# Antibody Fv edits against an Actinomycetes DUF1883 domain-containing protein

Target sequence: MEHLYWDLGSFAGGAQFEVCLRGSTARVCLMDVEHYQAYLDGDEYEYHGGFWDVSPVVLEVPYDGYWYLVVDSNVRRISVEVAQIFD

Starting Fv, with heavy (HC) and light (LC) chains each numbered sequentially: VH: EVQLVESGGGLVQPGGSLRLSCAASGFKLSNYWMNWVRQAPGKGLEWVGEIKSPGGETTTHYAESVKGRFTISRDDSKNSLYLQMNSLKTEDTAVYYCARDDIGSSGNYYYRTITGPWGQGTTVTVSS VL: DIVMTQTPLSLSVTPGQPASISCKSSQSLVDDDGFTFLNWVLQKPGQSPQRLIYEASNRASGVPDRFSGSGSGTDFTLKISRVEAEDVGVYYCMQGRKLYTFGQGTKLEIK

The predicted pose of the binder on its target:
């Protein structure tokens, strides 16, 4: 498996997640269930985010749906923490 | 079923070339880092090299013993890994295995390592 | 390169008795985050290698609990609490901190 993922579940648009990376850079993306499946299949997919060199990263769910958070890194090791931000 | 099958081994003279293939089934080879590992007759395992997945720039790394002579590549349309071996030496005589890396974890720490599967191996004999 | 040294290179064990294999690395296998890049691999006679232990002490899926790994830094040990006939083969330690290197292997045989 080339990527890490978190099954976030159902969220309304505006929900926020913080991703802390250590040891390396990574692409950090939110994908709804349809686009996550396309990503797994190697098909065309859409995502929100795509940060490579920033930590912590804050991502916001763009619309209501079922969401996955993907951390995509082509490195031997990385530390990743994912947490929801509450107001 | 997840499998790797090597092919292309044979007898070759010193200074010759040979291309090994590793066919993957049950998974998309392009999603994983892949390795070649060899075992000389009566000897232990020796890592030969790796090719990273395309989730960034594709990179390869090689053991010093083969650097400059061996090239790892893949063809995603054929779900296959290749080892091009040039300037072969008698010490390159071995069974060659392909092996898959995967992501392991410990708490929030994630790392790649050879997990398997390994193929059955293909034999290369370099002899005059 | 990180050199991996195994002892003993050969081991003959009566079924039901314990076995212990040592592996030493020329450099620390622990990184700044405390992760240990030490694996144990078993190659049974006539078969391809298979992963046994990862991160020094964690058993791979399907590996019986009679296998245990320990150690830190540069000194590591694989133990088999009760050797069975199916455990014959060659055991390798493998480091993954700087690319990959294997130990020389330890051949386990049944008396």

All structures and binding effects here are computed predictions, not measurements.

## Step 1: HC Tyr32→Thr

With HC Tyr32→Thr in place, the binder is predicted to outbind the starting design. In CDR-H1, the tyrosine rests on target Met1, whereas the smaller threonine lies against target Glu2. HC Ser30 and Asn31 gain hydrogen bonds to the target backbone at Gly42 and Tyr39, suggesting that removing the ring lets the loop settle closer. This variant becomes the reference, the best design so far and the base for further edits.

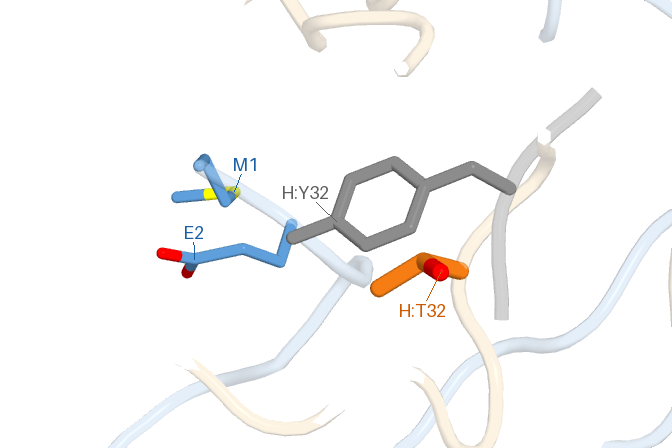
HC Tyr32→Thr beside target Met1 and Glu2, with the old side chain gray, the new one orange and the target residues blue. Here and below, any dashes link polar atoms that lie close in one sampled model; some don't hold up in repeat predictions, and the text doesn't count them.

## Step 2: HC Asp102→Asn

Versus the reference, HC Asp102→Asn is predicted to bind far worse and is dropped. The CDR-H3 aspartate hydrogen-bonds to the backbone of target Met1, and the variant cannot be placed reliably. Asparagine is nearly the same size but neutral, so negative charge probably matters near the target's amino terminus.

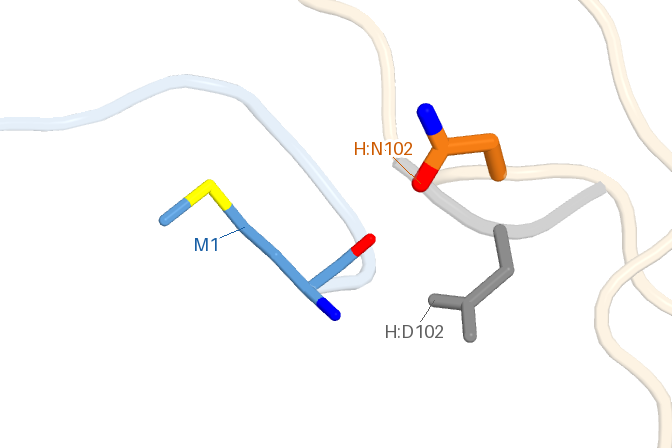
HC Asp102→Asn near target Met1, overlaid on the reference pose.

## Step 3: HC Lys52→Asn

Relative to the reference, HC Lys52→Asn is expected to strongly disfavor complex formation, so lysine stays. This CDR-H2 residue hydrogen-bonds to the backbone of target Asn74. Asparagine may lack the necessary reach or charge, though there is no dependable model of the variant to check.

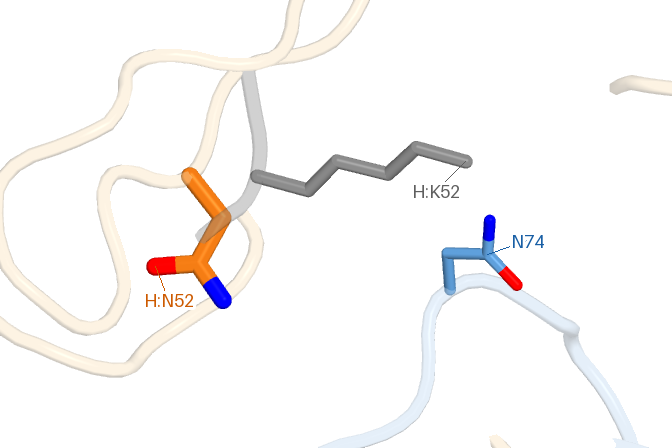
HC Lys52→Asn near target Asn74, overlaid on the reference pose.

## Step 4: HC Gly55→Phe

With HC Gly55→Phe, the modelled binder outperforms the reference, and the edit is kept. The CDR-H2 glycine only grazes the target. Phenylalanine covers target Ala26, Arg27, Phe51, Asp72, Ser73 and Asn74, and its backbone hydrogen-bonds to that aspartate. Occupying this patch seems to outweigh losing the HC Lys52 bond to the target backbone.

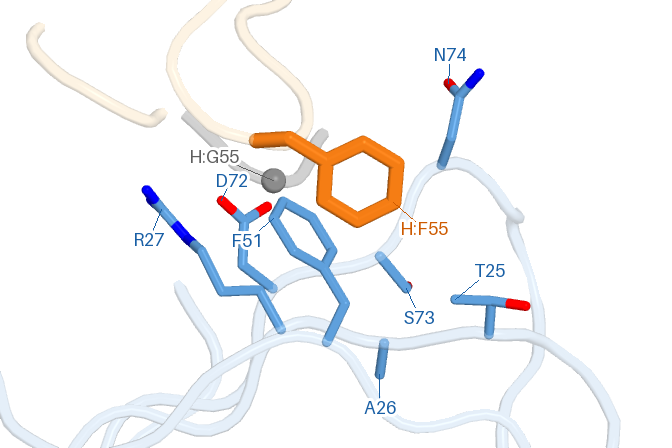
HC Gly55→Phe among target Arg27, Phe51, Asp72 and Asn74.

## Step 5: HC Lys28→Arg and HC Tyr109→Asn

Together, HC Lys28→Arg and HC Tyr109→Asn are predicted to bind better than the reference, and both carry forward. In CDR-H1, arginine retains lysine's contact with target Leu40 and salt bridge to target Asp41, adding a hydrogen bond to the latter's backbone. In CDR-H3, asparagine trades packing against target Arg77 and Ser79 for a hydrogen bond to that arginine. Either new bond could help, but the effects are not separated.

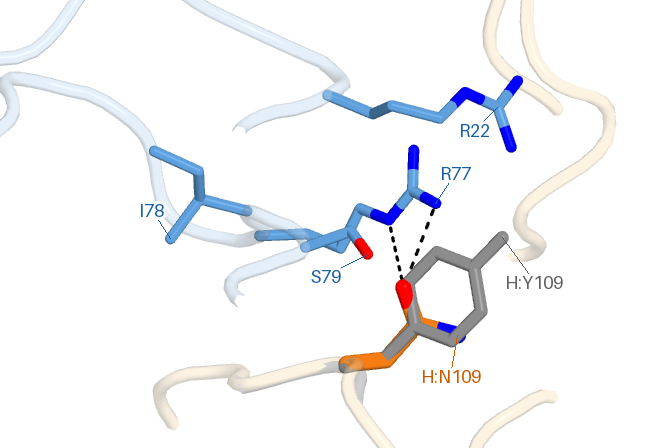
HC Tyr109→Asn with target Arg22, Arg77, Ile78 and Ser79.

## Step 6: LC Tyr100→His

Relative to the reference, LC Tyr100→His is computed to disfavor complex formation and is set aside. Both rings at this CDR-L3 position lie against target Arg76. Histidine adds a hydrogen bond to it, but HC Arg112 loses its packing there. The smaller, more polar ring may support the target arginine less well.

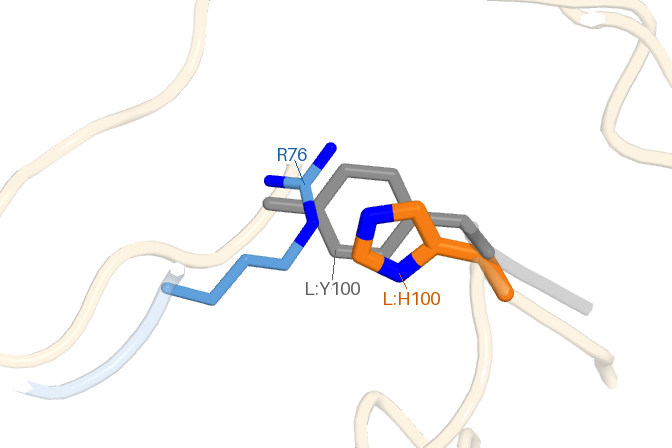
LC Tyr100→His beside target Arg76.

## Step 7: HC Tyr110→Phe and LC Leu99→Pro

With HC Tyr110→Phe and LC Leu99→Pro in place, predicted binding falls far below the reference, and neither is kept. In CDR-H3, phenylalanine preserves the contacts with target Leu4 and Trp6 and the backbone bond to target Ile78, but loses target Val80. LC position 99 only brushes target Arg76 either way, and the HC Arg28 salt bridge disappears. The missing hydroxyl, proline's constraint on CDR-L3, or both could be responsible.

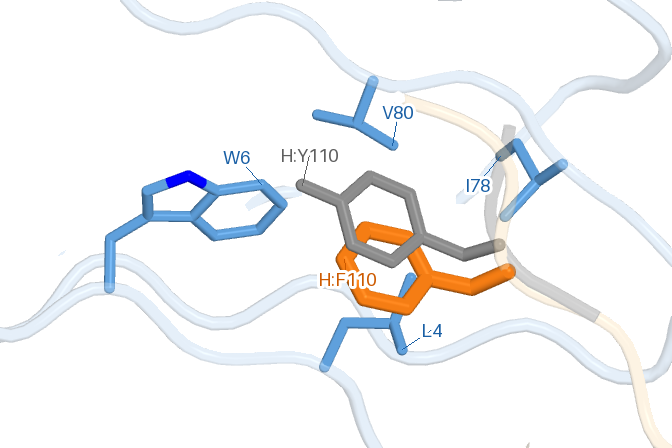
HC Tyr110→Phe with target Leu4, Trp6, Ile78 and Val80.

## Step 8: HC Phe55→Asn

Versus the reference, HC Phe55→Asn is predicted to bind about equally well, so phenylalanine stays. Asparagine covers less of the patch but still meets target Arg27 and Phe51, and hydrogen-bonds to the arginine's backbone. A polar interaction can apparently make up for the ring's broader packing.

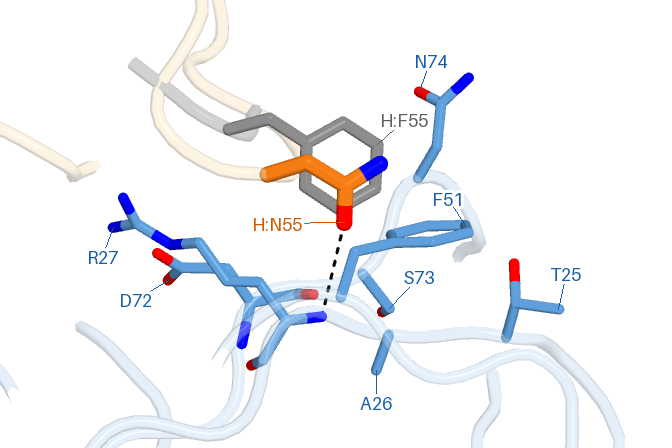
HC Phe55→Asn among target Arg27, Phe51, Asp72 and Asn74.

## Step 9: LC Leu99→Thr

LC Leu99→Thr is expected to leave complex formation essentially unaffected, and the reference stands. Both side chains make only glancing contact with target Arg76, which suggests that leucine's hydrophobic bulk contributes little here.

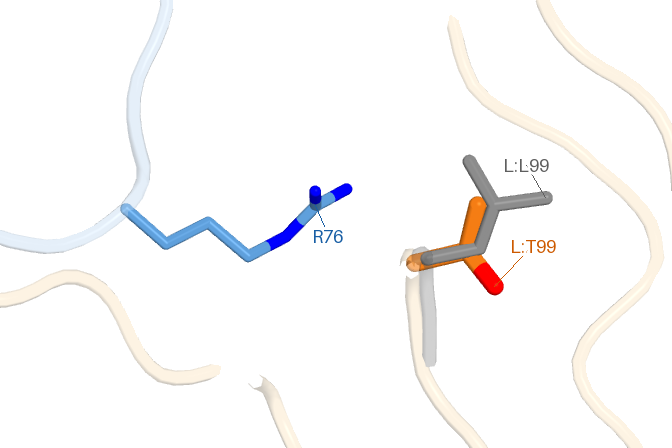
LC Leu99→Thr near target Arg76.

## Step 10: HC Tyr111→Glu

With HC Tyr111→Glu, the modelled binder underperforms the reference, so tyrosine remains. Neither residue at this CDR-H3 position does more than skim target Arg76 and Arg77, and glutamate forms no salt bridge with them. HC Arg112 and LC Phe37 lose packing against target Arg76, although LC Tyr100 gains a hydrogen bond to it. The tyrosine may act by bracing its neighbors.

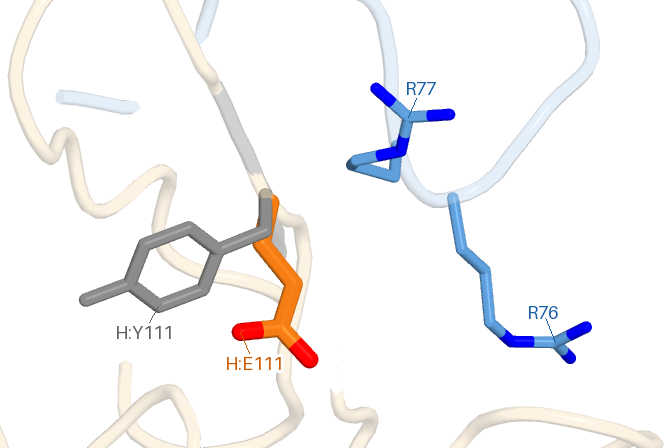
HC Tyr111→Glu near target Arg76 and Arg77.

## Step 11: HC Asn109→Met

Versus the reference, HC Asn109→Met has about the same predicted affinity and is not adopted. Methionine lies against target Arg77 instead of hydrogen-bonding to it, while LC Tyr100 gains a bond to target Arg76. Arginine offers both a polar tip and a hydrocarbon stem, which may explain why either partner serves.

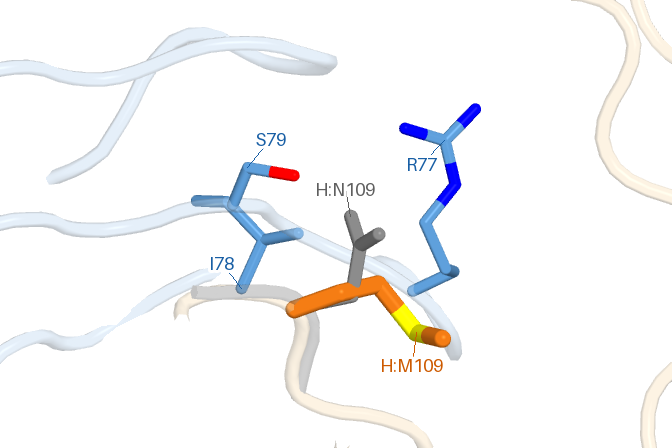
HC Asn109→Met with target Arg77, Ile78 and Ser79.

## Step 12: HC Tyr111→Ala

Relative to the reference, HC Tyr111→Ala is predicted to strongly disfavor complex formation and is discarded. No trustworthy binding arrangement emerges, a loss that tyrosine's marginal contact with target Arg76 and Arg77 does not explain. Since alanine fares worse than glutamate, bulk here probably helps hold CDR-H3 in shape.

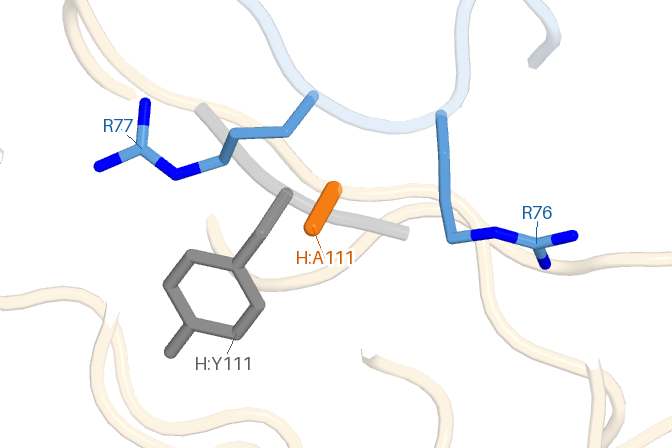
HC Tyr111→Ala near target Arg76 and Arg77, overlaid on the reference pose.

## Step 13: HC Ile103→Gly and LC Leu99→Gly

With HC Ile103→Gly and LC Leu99→Gly, the binder is expected to fall far short of the reference, and both are dropped. In CDR-H3, glycine keeps the backbone bond to target Met1 but gives up isoleucine's packing against target Met1, His3 and Leu4. LC position 99 remains peripheral. Lost packing is a plausible cause, though either glycine could also loosen its loop.

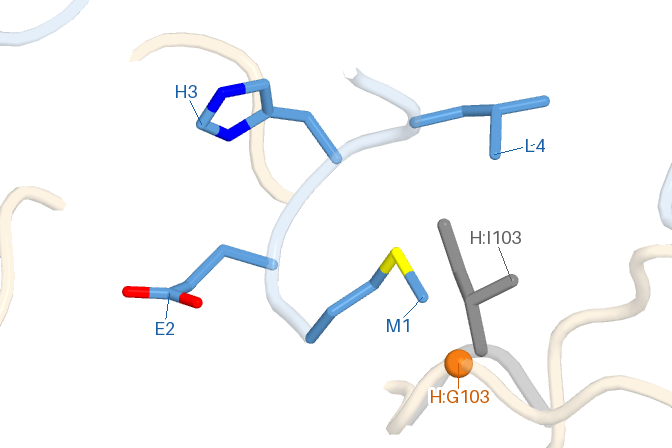
HC Ile103→Gly with target Met1, Glu2, His3 and Leu4.

## Step 14: HC Pro54→Glu and HC Ile103→Pro

Versus the reference, HC Pro54→Glu with HC Ile103→Pro is computed to bind far worse, so neither carries forward. In CDR-H2, glutamate touches target Asn74 as proline does. HC Pro103, lacking an amide hydrogen, loses the backbone bond to target Met1 and swaps isoleucine's packing for contact with target Glu2. The binder shifts, and HC Arg28 and Lys52 lose contacts. This points toward HC position 103 without clearing the other edit.

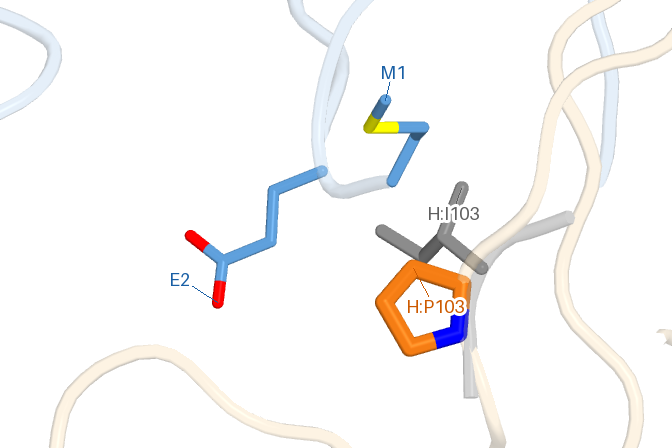
HC Ile103→Pro near target Met1 and Glu2, with the reference binder overlaid on the new pose.

## Step 15: HC Asp102→Glu

HC Asp102→Glu is predicted to leave complex formation about unchanged, and the reference keeps aspartate. Glutamate retains the hydrogen bond to the backbone of target Met1 and adds packing against that residue. Set beside the asparagine result, this suggests that charge matters more than length.

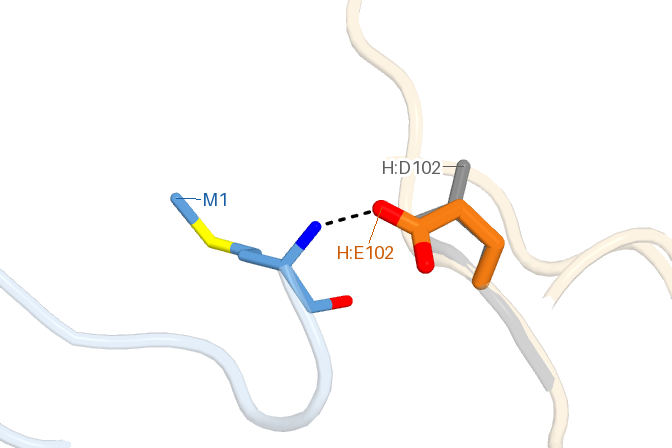
HC Asp102→Glu beside target Met1.

## Step 16: HC Ser30→Leu

With HC Ser30→Leu in place, the modelled binder roughly matches the reference, so serine stays. Leucine rests against target Gly42 instead of bonding to its backbone. HC Arg28 loses its salt bridge and its packing against target Leu40, while HC Arg100 gains a salt bridge to target Glu2. These changes may cancel out.

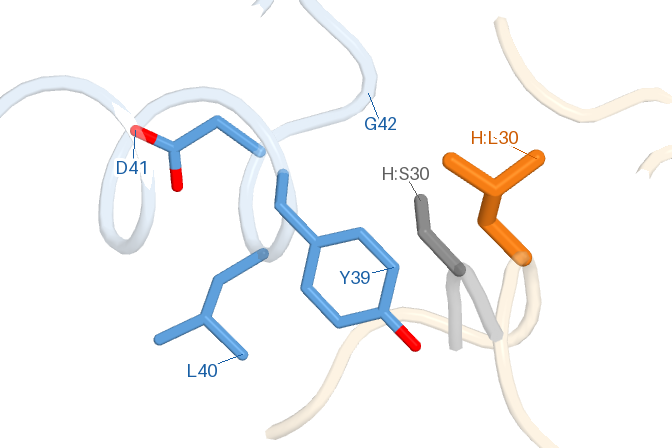
HC Ser30→Leu with target Tyr39, Leu40, Asp41 and Gly42.

## Step 17: HC Trp33→Tyr and LC Phe35→Glu

Versus the reference, HC Trp33→Tyr with LC Phe35→Glu is predicted to bind far worse, and both are rejected. The CDR-H1 tryptophan covers target Asn74 and Val75, and the CDR-L1 phenylalanine lies against target Arg77. Reduced aromatic surface at either site could be the cause, but the variant's placement is too uncertain to tell.

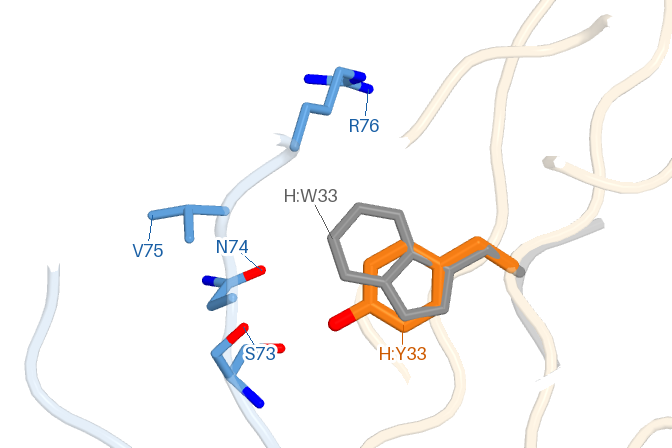
HC Trp33→Tyr near target Asn74, Val75 and Arg76, overlaid on the reference pose.

## The final design and what the target wants

The best design carries HC Lys28→Arg, Tyr32→Thr, Gly55→Phe and Tyr109→Asn, and is predicted to bind far better than the start, with a confidently modelled interface.

Final sequence: VH: EVQLVESGGGLVQPGGSLRLSCAASGFRLSNTWMNWVRQAPGKGLEWVGEIKSPFGETTTHYAESVKGRFTISRDDSKNSLYLQMNSLKTEDTAVYYCARDDIGSSGNNYYRTITGPWGQGTTVTVSS VL: DIVMTQTPLSLSVTPGQPASISCKSSQSLVDDDGFTFLNWVLQKPGQSPQRLIYEASNRASGVPDRFSGSGSGTDFTLKISRVEAEDVGVYYCMQGRKLYTFGQGTKLEIK

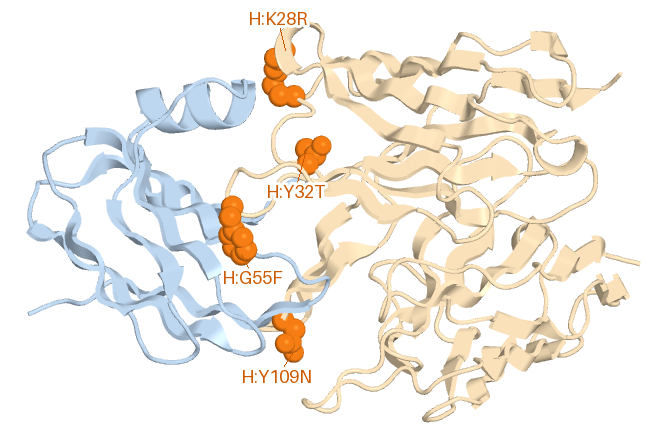
The final complex, with the target pale blue, the binder pale orange and side chains that differ from the start as orange spheres.

At the target's amino terminus, the predictions favor an acid at HC 102, a small residue such as threonine at HC 32 and, judging from paired edits, a hydrophobic side chain at HC 103. HC Asn108, Tyr110 and Arg112 pair backbone to backbone with target Val80, Ile78 and Arg76, probably supported by a bulky HC Tyr111.

Around target Asn74 to Arg77, the favored design keeps HC Lys52, salt bridges from HC Glu50 and LC Asp33, and the rings of HC Trp33 and LC Phe35, Phe37 and Tyr100. HC 55 benefits from a side chain, aromatic or polar, that reaches target Arg27 and Phe51, while a basic residue at HC 28 complements target Asp41. HC 30, HC 109 and LC 99 tolerate some variation.

The predictions argue against neutralizing HC 102, shrinking HC 52 or 111, or placing histidine at LC 100. Glycine or proline at HC 103 and LC 99, and trimmed aromatics at HC 33, HC 110 and LC 35, also warrant caution, though that evidence comes only from paired edits.